An antibody Fv against a bacterial ubiquitin Mut7-C domain-containing protein

The antibody covers a hydrophobic patch of strands on its target, a bacterial ubiquitin Mut7-C domain-containing protein, along with neighboring loops and a short helical stretch. Every structure and binding change here is computed from modelled interfaces, not measured.

Target sequence: MNITLRLYATLNVYLPPESSNNETSLELPEAATISEALGVLGVPMNLPHIIFVNGCHVLRPDLSTHQLQDGDILGVFPAIGGG

Starting design: VH: EVQLVESGGGLVQPGGSLRLSCAASGFTIDDFEMNWVRQAPGKGLEWVGEIDDEITGGTTHYAESVKGRFTISRDDSKNSLYLQMNSLKTEDTAVYYCARSDYGAPRRSDSDDDYAPWGQGTTVTVSS VL: DIVMTQTPLSLSVTPGQPASISCKSSQSVLYADVLTLFNWVLQKPGQSPQRLIYEASNRISGVPDRFSGSGSGTDFTLKISRVEAEDVGVYYCMQLGGLKTFGQGTKLEIK

Numbering is sequential along each chain, not by an antibody scheme. Initially, the first light-chain loop covers target Ile50, Phe52, Phe77 and Ile80, the third heavy-chain loop runs alongside target His57, and heavy-chain Asp53 forms a salt bridge with target Arg60. Each mutant is built from and compared with the working design, the best so far.

Mutant 1. Q: Determine whether heavy-chain Tyr103 to Phe with Gly104 to Lys retains, exceeds or falls short of the working design's binding. A: It is predicted to retain it. Position 103 loses its packing on target Ile50 and its backbone hydrogen bond to target His57, while the new lysine rests against that histidine. Gains and losses may cancel, and the starting design stays.

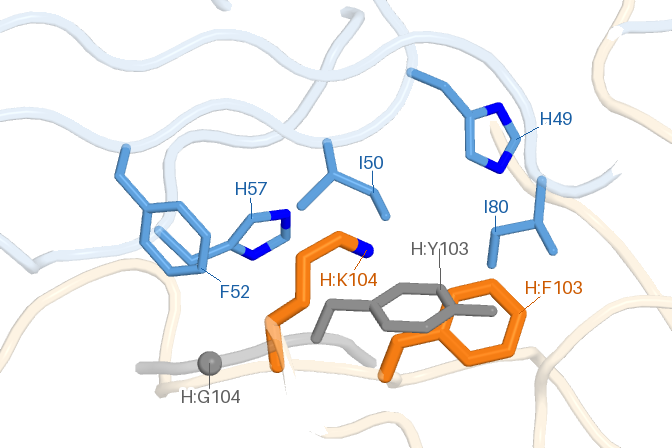
Heavy-chain Tyr103 to Phe and Gly104 to Lys, with old side chains gray, new ones orange, and target residues including Ile50 and His57 blue. Only one of the repeated predictions is pictured each time, with dashes for its possible hydrogen bonds; the text follows the consensus of the predictions, so the two can differ.

Mutant 2. Q: Does binding get worse or better with heavy-chain Thr56 to Arg and light-chain Leu35 to Gln? A: Better, the model predicts. Where threonine only grazed the target, arginine lies against target Asn46 and Arg60 and hydrogen-bonds to the Pro48 backbone. Heavy-chain Asp52 gains a salt bridge to target Arg60, perhaps easing repulsion between the arginines. The glutamine keeps target Phe52 and Phe77 but leaves Ile50, which light-chain Tyr31 now covers. Both mutations are carried forward.

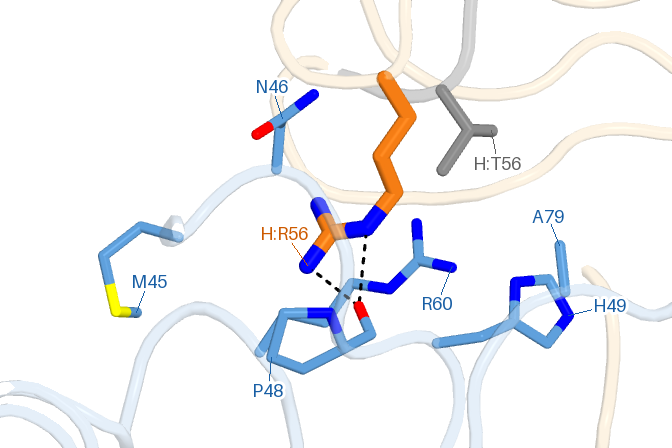
Heavy-chain Thr56 to Arg, with target Asn46, Pro48 and Arg60.

Mutant 3. Q: Is heavy-chain Ile55 to Thr, with light-chain Tyr31 to Trp and Leu99 to Phe, expected to enhance or reduce affinity? A: It is expected to reduce it sharply, and is dropped. No reliable pose emerges to explain why. The tyrosine fitted against target Ile50, Phe77 and Ile80 and hydrogen-bonded to the Pro78 and Ile80 backbone. Tryptophan may not reproduce that fit, though the other mutations could also be responsible.

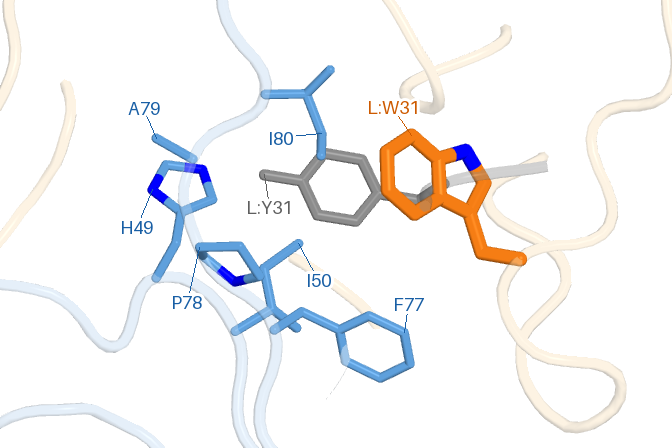
Light-chain Tyr31 to Trp, overlaid on the earlier pose, with target Ile50, Phe77, Pro78 and Ile80.

Mutant 4. Q: If I introduce heavy-chain Ile55 to Val and light-chain Gln35 to Leu, does binding go down? A: Yes, predicted binding drops, so neither is kept. Valine still touches target Asn46. Leucine regains target Ile50, but light-chain Tyr31 loses it, and heavy-chain Asp52 and Tyr103 lose hydrogen bonds to target His49. Extra hydrophobic contact in one place may cost better interactions elsewhere.

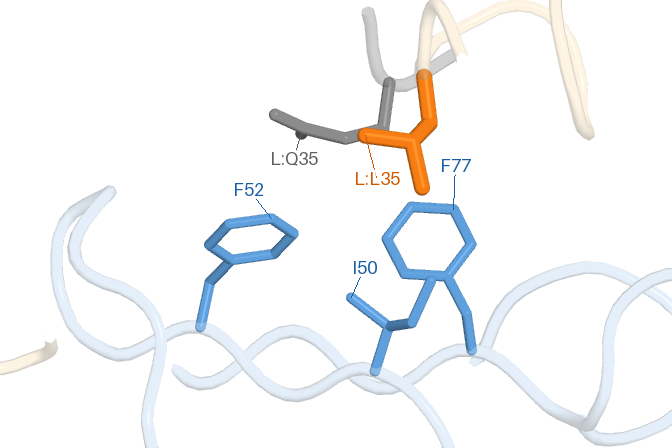
Light-chain Gln35 to Leu, with target Ile50, Phe52 and Phe77.

Mutant 5. Q: Determine whether heavy-chain Ile55 to Val alone retains, exceeds or falls short of the working design's binding. A: It retains it in the model, and the working design stays. Either side chain rests on target Asn46. This points to light-chain Leu35 as the liability in mutant 4.

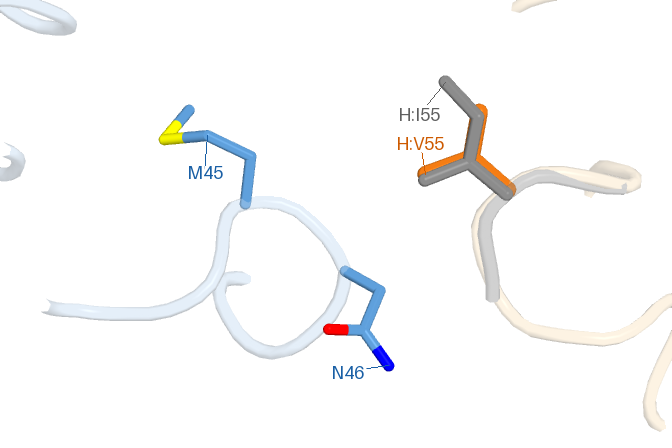
Heavy-chain Ile55 to Val, with target Met45 and Asn46.

Mutant 6. Q: Does binding get worse or better with heavy-chain Arg107 to Ile and light-chain Gly97 to Tyr? A: Far worse, by prediction, and the pair is discarded. In the working design, the arginine only brushes target His66 and the glycine makes no steady contact. The mutant cannot be placed confidently, so contacts do not explain the loss.

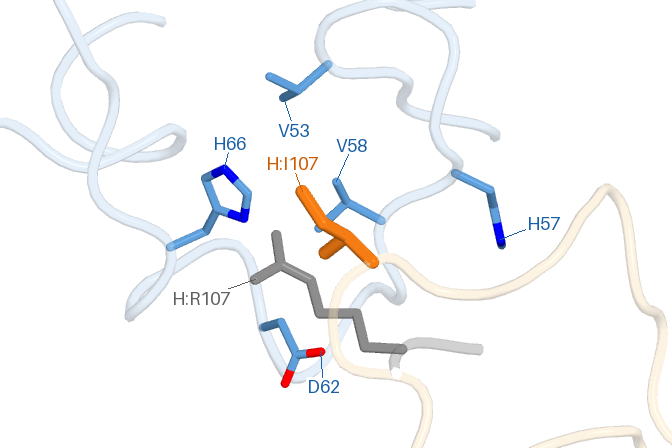
Heavy-chain Arg107 to Ile, overlaid on the earlier pose, with target His57, Asp62 and His66.

Mutant 7. Q: Are heavy-chain Ile29 to Phe, Arg56 to Thr and Ala105 to Val, with light-chain Gly98 to Ser, affinity-enhancing or affinity-reducing? A: They are expected to be reducing, and are not kept. Threonine touches target Arg60 but lacks arginine's reach to Asn46 and Pro48. The other mutated sites make little or no contact. The pose also shifts, and light-chain Tyr31 loses its hydrogen bonds to the target backbone. Removing the arginine is a plausible but unisolated cause.

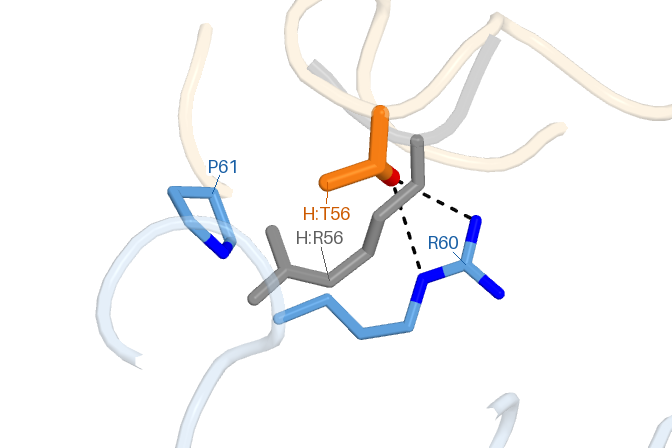
Heavy-chain Arg56 to Thr, with the old binder overlaid on the new pose, beside target Arg60 and Pro61.

Mutant 8. Q: If I introduce heavy-chain Arg56 to Asn and Arg107 to Glu, does binding go down? A: Yes, predicted binding drops steeply, and the pair is rejected. Without a dependable pose, explanations are guesses: asparagine may be too short to reach target Pro48, and glutamate may repel target Asp62.

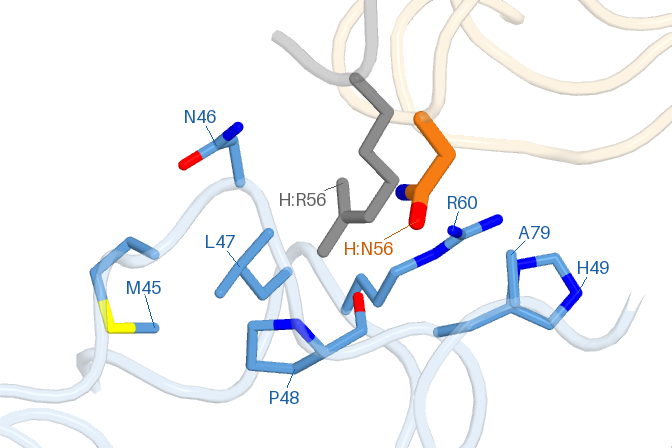
Heavy-chain Arg56 to Asn, with target Asn46, Pro48 and Arg60.

Mutant 9. Q: Determine whether heavy-chain Asp31 to Glu with Asp53 to Trp retains, exceeds or falls short of the working design's binding. A: It is predicted to fall far short, and is set aside. The original residues lay against target Pro61 and paired with target Arg60, respectively. No trustworthy pose results, but replacing a salt-bridging acid with a bulky neutral ring is a likely contributor.

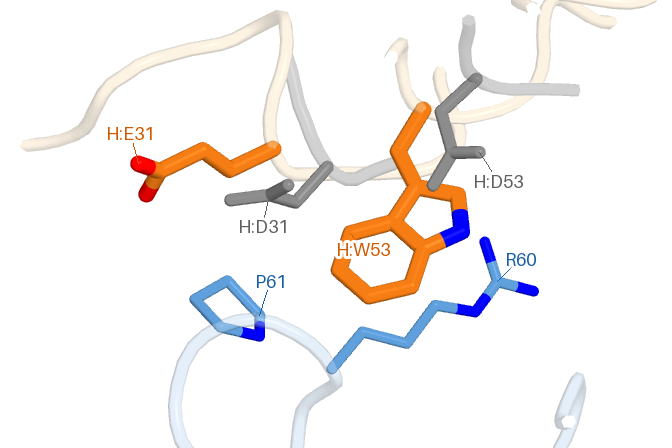
Heavy-chain Asp31 to Glu and Asp53 to Trp, with target Arg60 and Pro61.

Mutant 10. Q: Does binding get worse or better with heavy-chain Asp53 to Gln and light-chain Glu55 to Ile? A: Much worse in the model, so neither stays. Isoleucine settles on target Phe52, which glutamate only skimmed. However, heavy-chain positions 52 and 53 both lose their salt bridges to target Arg60, and heavy-chain Asp52 and Tyr103 stop hydrogen-bonding to target His49, which heavy-chain Arg56 takes up. The new contacts apparently cannot replace the charge pairing.

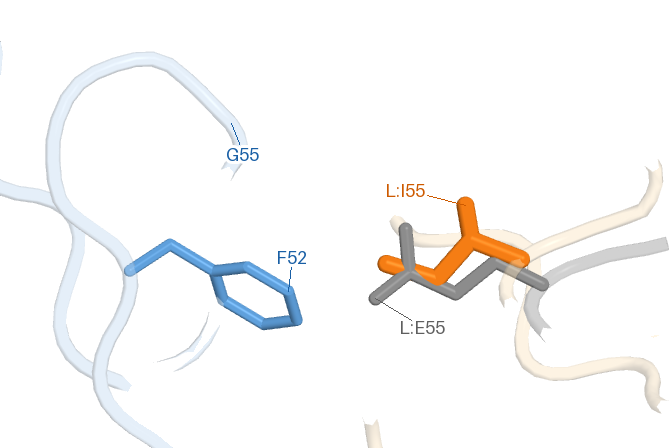
Light-chain Glu55 to Ile, with target Phe52 and Gly55.

Mutant 11. Q: Are heavy-chain Ala105 to Glu, Arg107 to Ile and Asp113 to Lys expected to enhance or reduce affinity? A: They are expected to enhance it, and all join the working design. Isoleucine nestles among target Val53, Cys56 and His66, and its backbone and that of heavy-chain Gly104 hydrogen-bond to target His57. Positions 105 and 113 still make little or no contact. The loop seems better seated, though no single mutation can be credited.

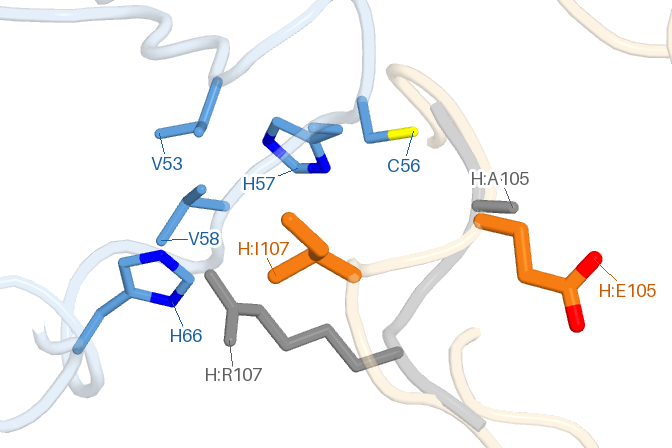
Heavy-chain Arg107 to Ile and Ala105 to Glu, with the old binder overlaid on the new pose, beside target Val53, Cys56, His57 and His66.

Mutant 12. Q: If I introduce heavy-chain Asp31 to Tyr and Tyr103 to Thr, with light-chain Ala32 to Trp and Glu55 to Met, does binding go down? A: Yes, computed binding falls a long way, and none is kept. Tryptophan spreads from target Phe77 across Ala9 and Pro78 through Ile80, methionine meets target Phe52, and the new tyrosine keeps target Pro61. Yet threonine scarcely reaches target Ile50 and His57, and light-chain Tyr31 loses its hydrogen bond to target Ile80. Those losses may outweigh the broader contact.

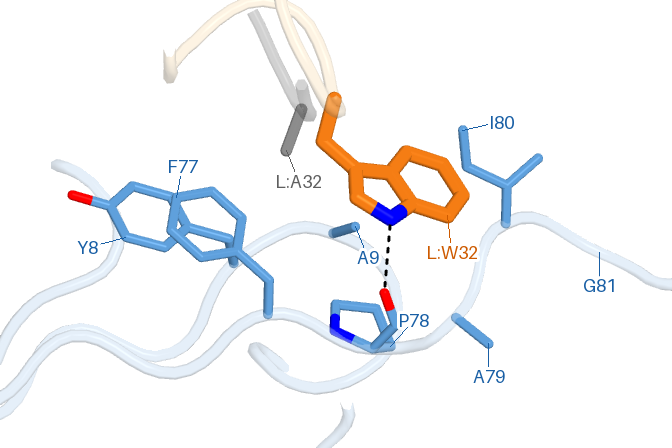
Light-chain Ala32 to Trp, with target Ala9, Phe77, Pro78 and Ile80.

Mutant 13. Q: Determine whether heavy-chain Ile55 to Val retains, exceeds or falls short of the current working design's binding. A: It is predicted to exceed it, and is carried forward. Isoleucine now only grazes target Met45 and Asn46, whereas the smaller valine sits against Asn46. The same mutation was neutral in mutant 5, so its value appears to depend on the rest of the antibody.

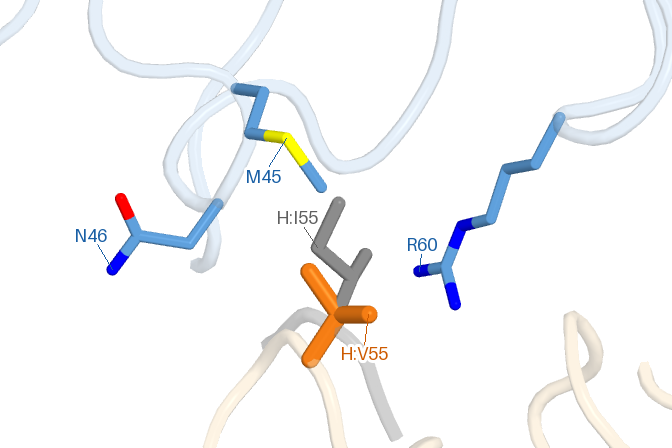
Heavy-chain Ile55 to Val, beside target Met45 and Asn46.

Mutant 14. Q: Does binding get worse or better with light-chain Gly97 to Tyr? A: Far worse, the model predicts, so glycine stays. The new ring hardly touches target Ile80, while light-chain Tyr31 loses its packing on target Ile50 and its hydrogen bond to Ile80. Added bulk probably disturbs that tyrosine, which may also explain mutant 6.

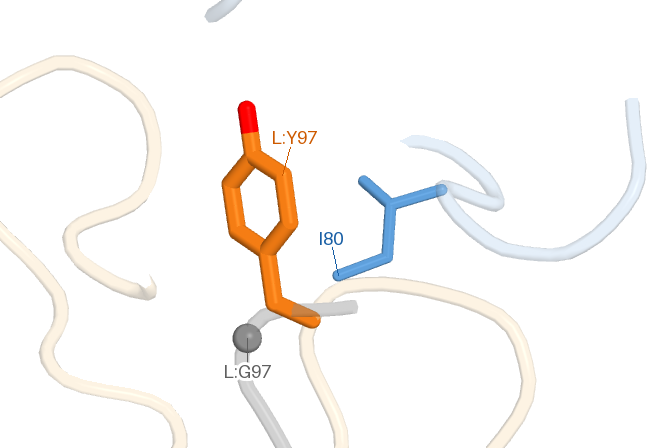
Light-chain Gly97 to Tyr, with target Ile80.

Mutant 15. Q: Are heavy-chain Arg108 to Asn and Asp114 to Tyr, with light-chain Asp33 to Gly and Asn58 to Lys, affinity-enhancing or affinity-reducing? A: They are expected to be enhancing, and all are adopted. The new asparagine hydrogen-bonds to target His66, where arginine simply rested. From previously unengaged positions, tyrosine reaches target Leu59 and lysine hydrogen-bonds to the target Gly55 backbone. Light-chain position 33 still makes no steady contact. Any of these mutations may contribute.

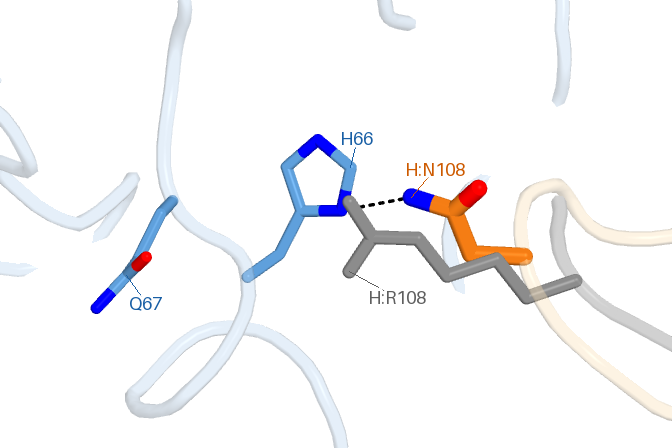
Heavy-chain Arg108 to Asn, with target His66 and Gln67.

Mutant 16. Q: If I introduce heavy-chain Asp31 to Gln, Phe32 to Tyr and Arg56 to Ile, with light-chain Val34 to Tyr, does binding go down? A: Yes, predicted binding drops severely, and the mutant is discarded. The original residues contacted target Pro61, Asn46, Arg60, Tyr8 and Phe77. Isoleucine's side chain cannot supply arginine's hydrogen bond to target Pro48, but without a convincing pose the cause remains open.

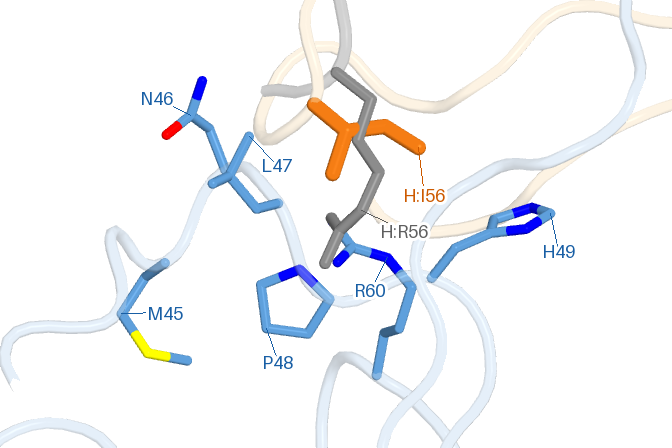
Heavy-chain Arg56 to Ile, with target Asn46, Pro48 and Arg60.

Mutant 17. Q: Determine whether heavy-chain Ile107 to Ser with Tyr114 to Asp retains, exceeds or falls short of the working design's binding. A: It is predicted to retain it, and the working design stays. Serine keeps only target Cys56, and aspartate leaves target Leu59. New contacts from the heavy-chain Asp31 backbone to target Arg60, and from heavy-chain His61 to target Gly82 and Gly83, may compensate. Neither replaced side chain appears indispensable.

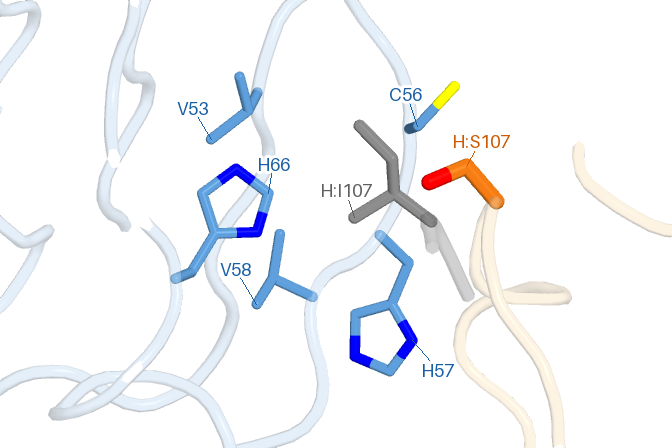
Heavy-chain Ile107 to Ser, with target Val53, Cys56, Val58 and His66.

The best design overall is mutant 15, predicted to bind far better than the start. It carries heavy-chain Val55, Arg56, Glu105, Ile107, Asn108, Lys113 and Tyr114, and light-chain Gly33, Gln35 and Lys58.

Final design: VH: EVQLVESGGGLVQPGGSLRLSCAASGFTIDDFEMNWVRQAPGKGLEWVGEIDDEVRGGTTHYAESVKGRFTISRDDSKNSLYLQMNSLKTEDTAVYYCARSDYGEPINSDSDKYYAPWGQGTTVTVSS VL: DIVMTQTPLSLSVTPGQPASISCKSSQSVLYAGVQTLFNWVLQKPGQSPQRLIYEASKRISGVPDRFSGSGSGTDFTLKISRVEAEDVGVYYCMQLGGLKTFGQGTKLEIK

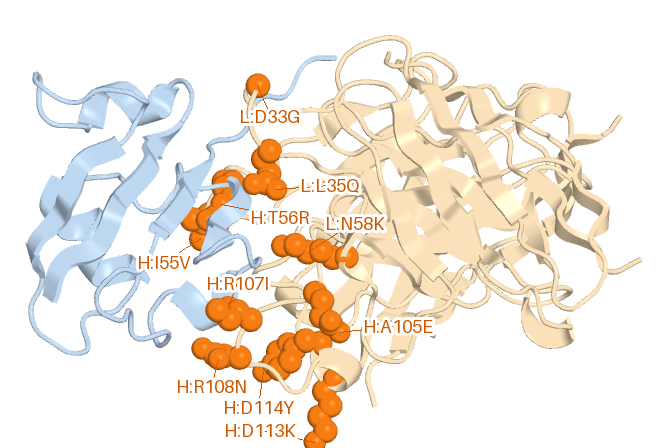
The final complex, with the target pale blue, the binder pale orange, and side chains that differ from the start as orange spheres.

Around target Arg60 and His49, the predictions favor a polar network: acids at heavy-chain 52 and 53, and a long hydrogen-bond donor, arginine, at heavy-chain 56 to reach the target Pro48 backbone. At heavy-chain 55, valine matches or beats isoleucine.

Over target Ile50, Phe52, Phe77 and Ile80, they favor light-chain Tyr31, which combines ring packing with hydrogen bonds to the target backbone, and glutamine over leucine at light-chain 35. An aromatic residue appears preferable at heavy-chain 103. Along target His57 and His66, the favored designs seat the third heavy-chain loop through backbone hydrogen bonds, with some freedom in its side chains.

The predictions argue most directly against tyrosine in place of light-chain Gly97. Every mutant that replaces heavy-chain Asp53, heavy-chain Arg56 or light-chain Tyr31 also fares worse, though always alongside other mutations. Added hydrophobic bulk is best avoided wherever it costs these salt bridges and hydrogen bonds.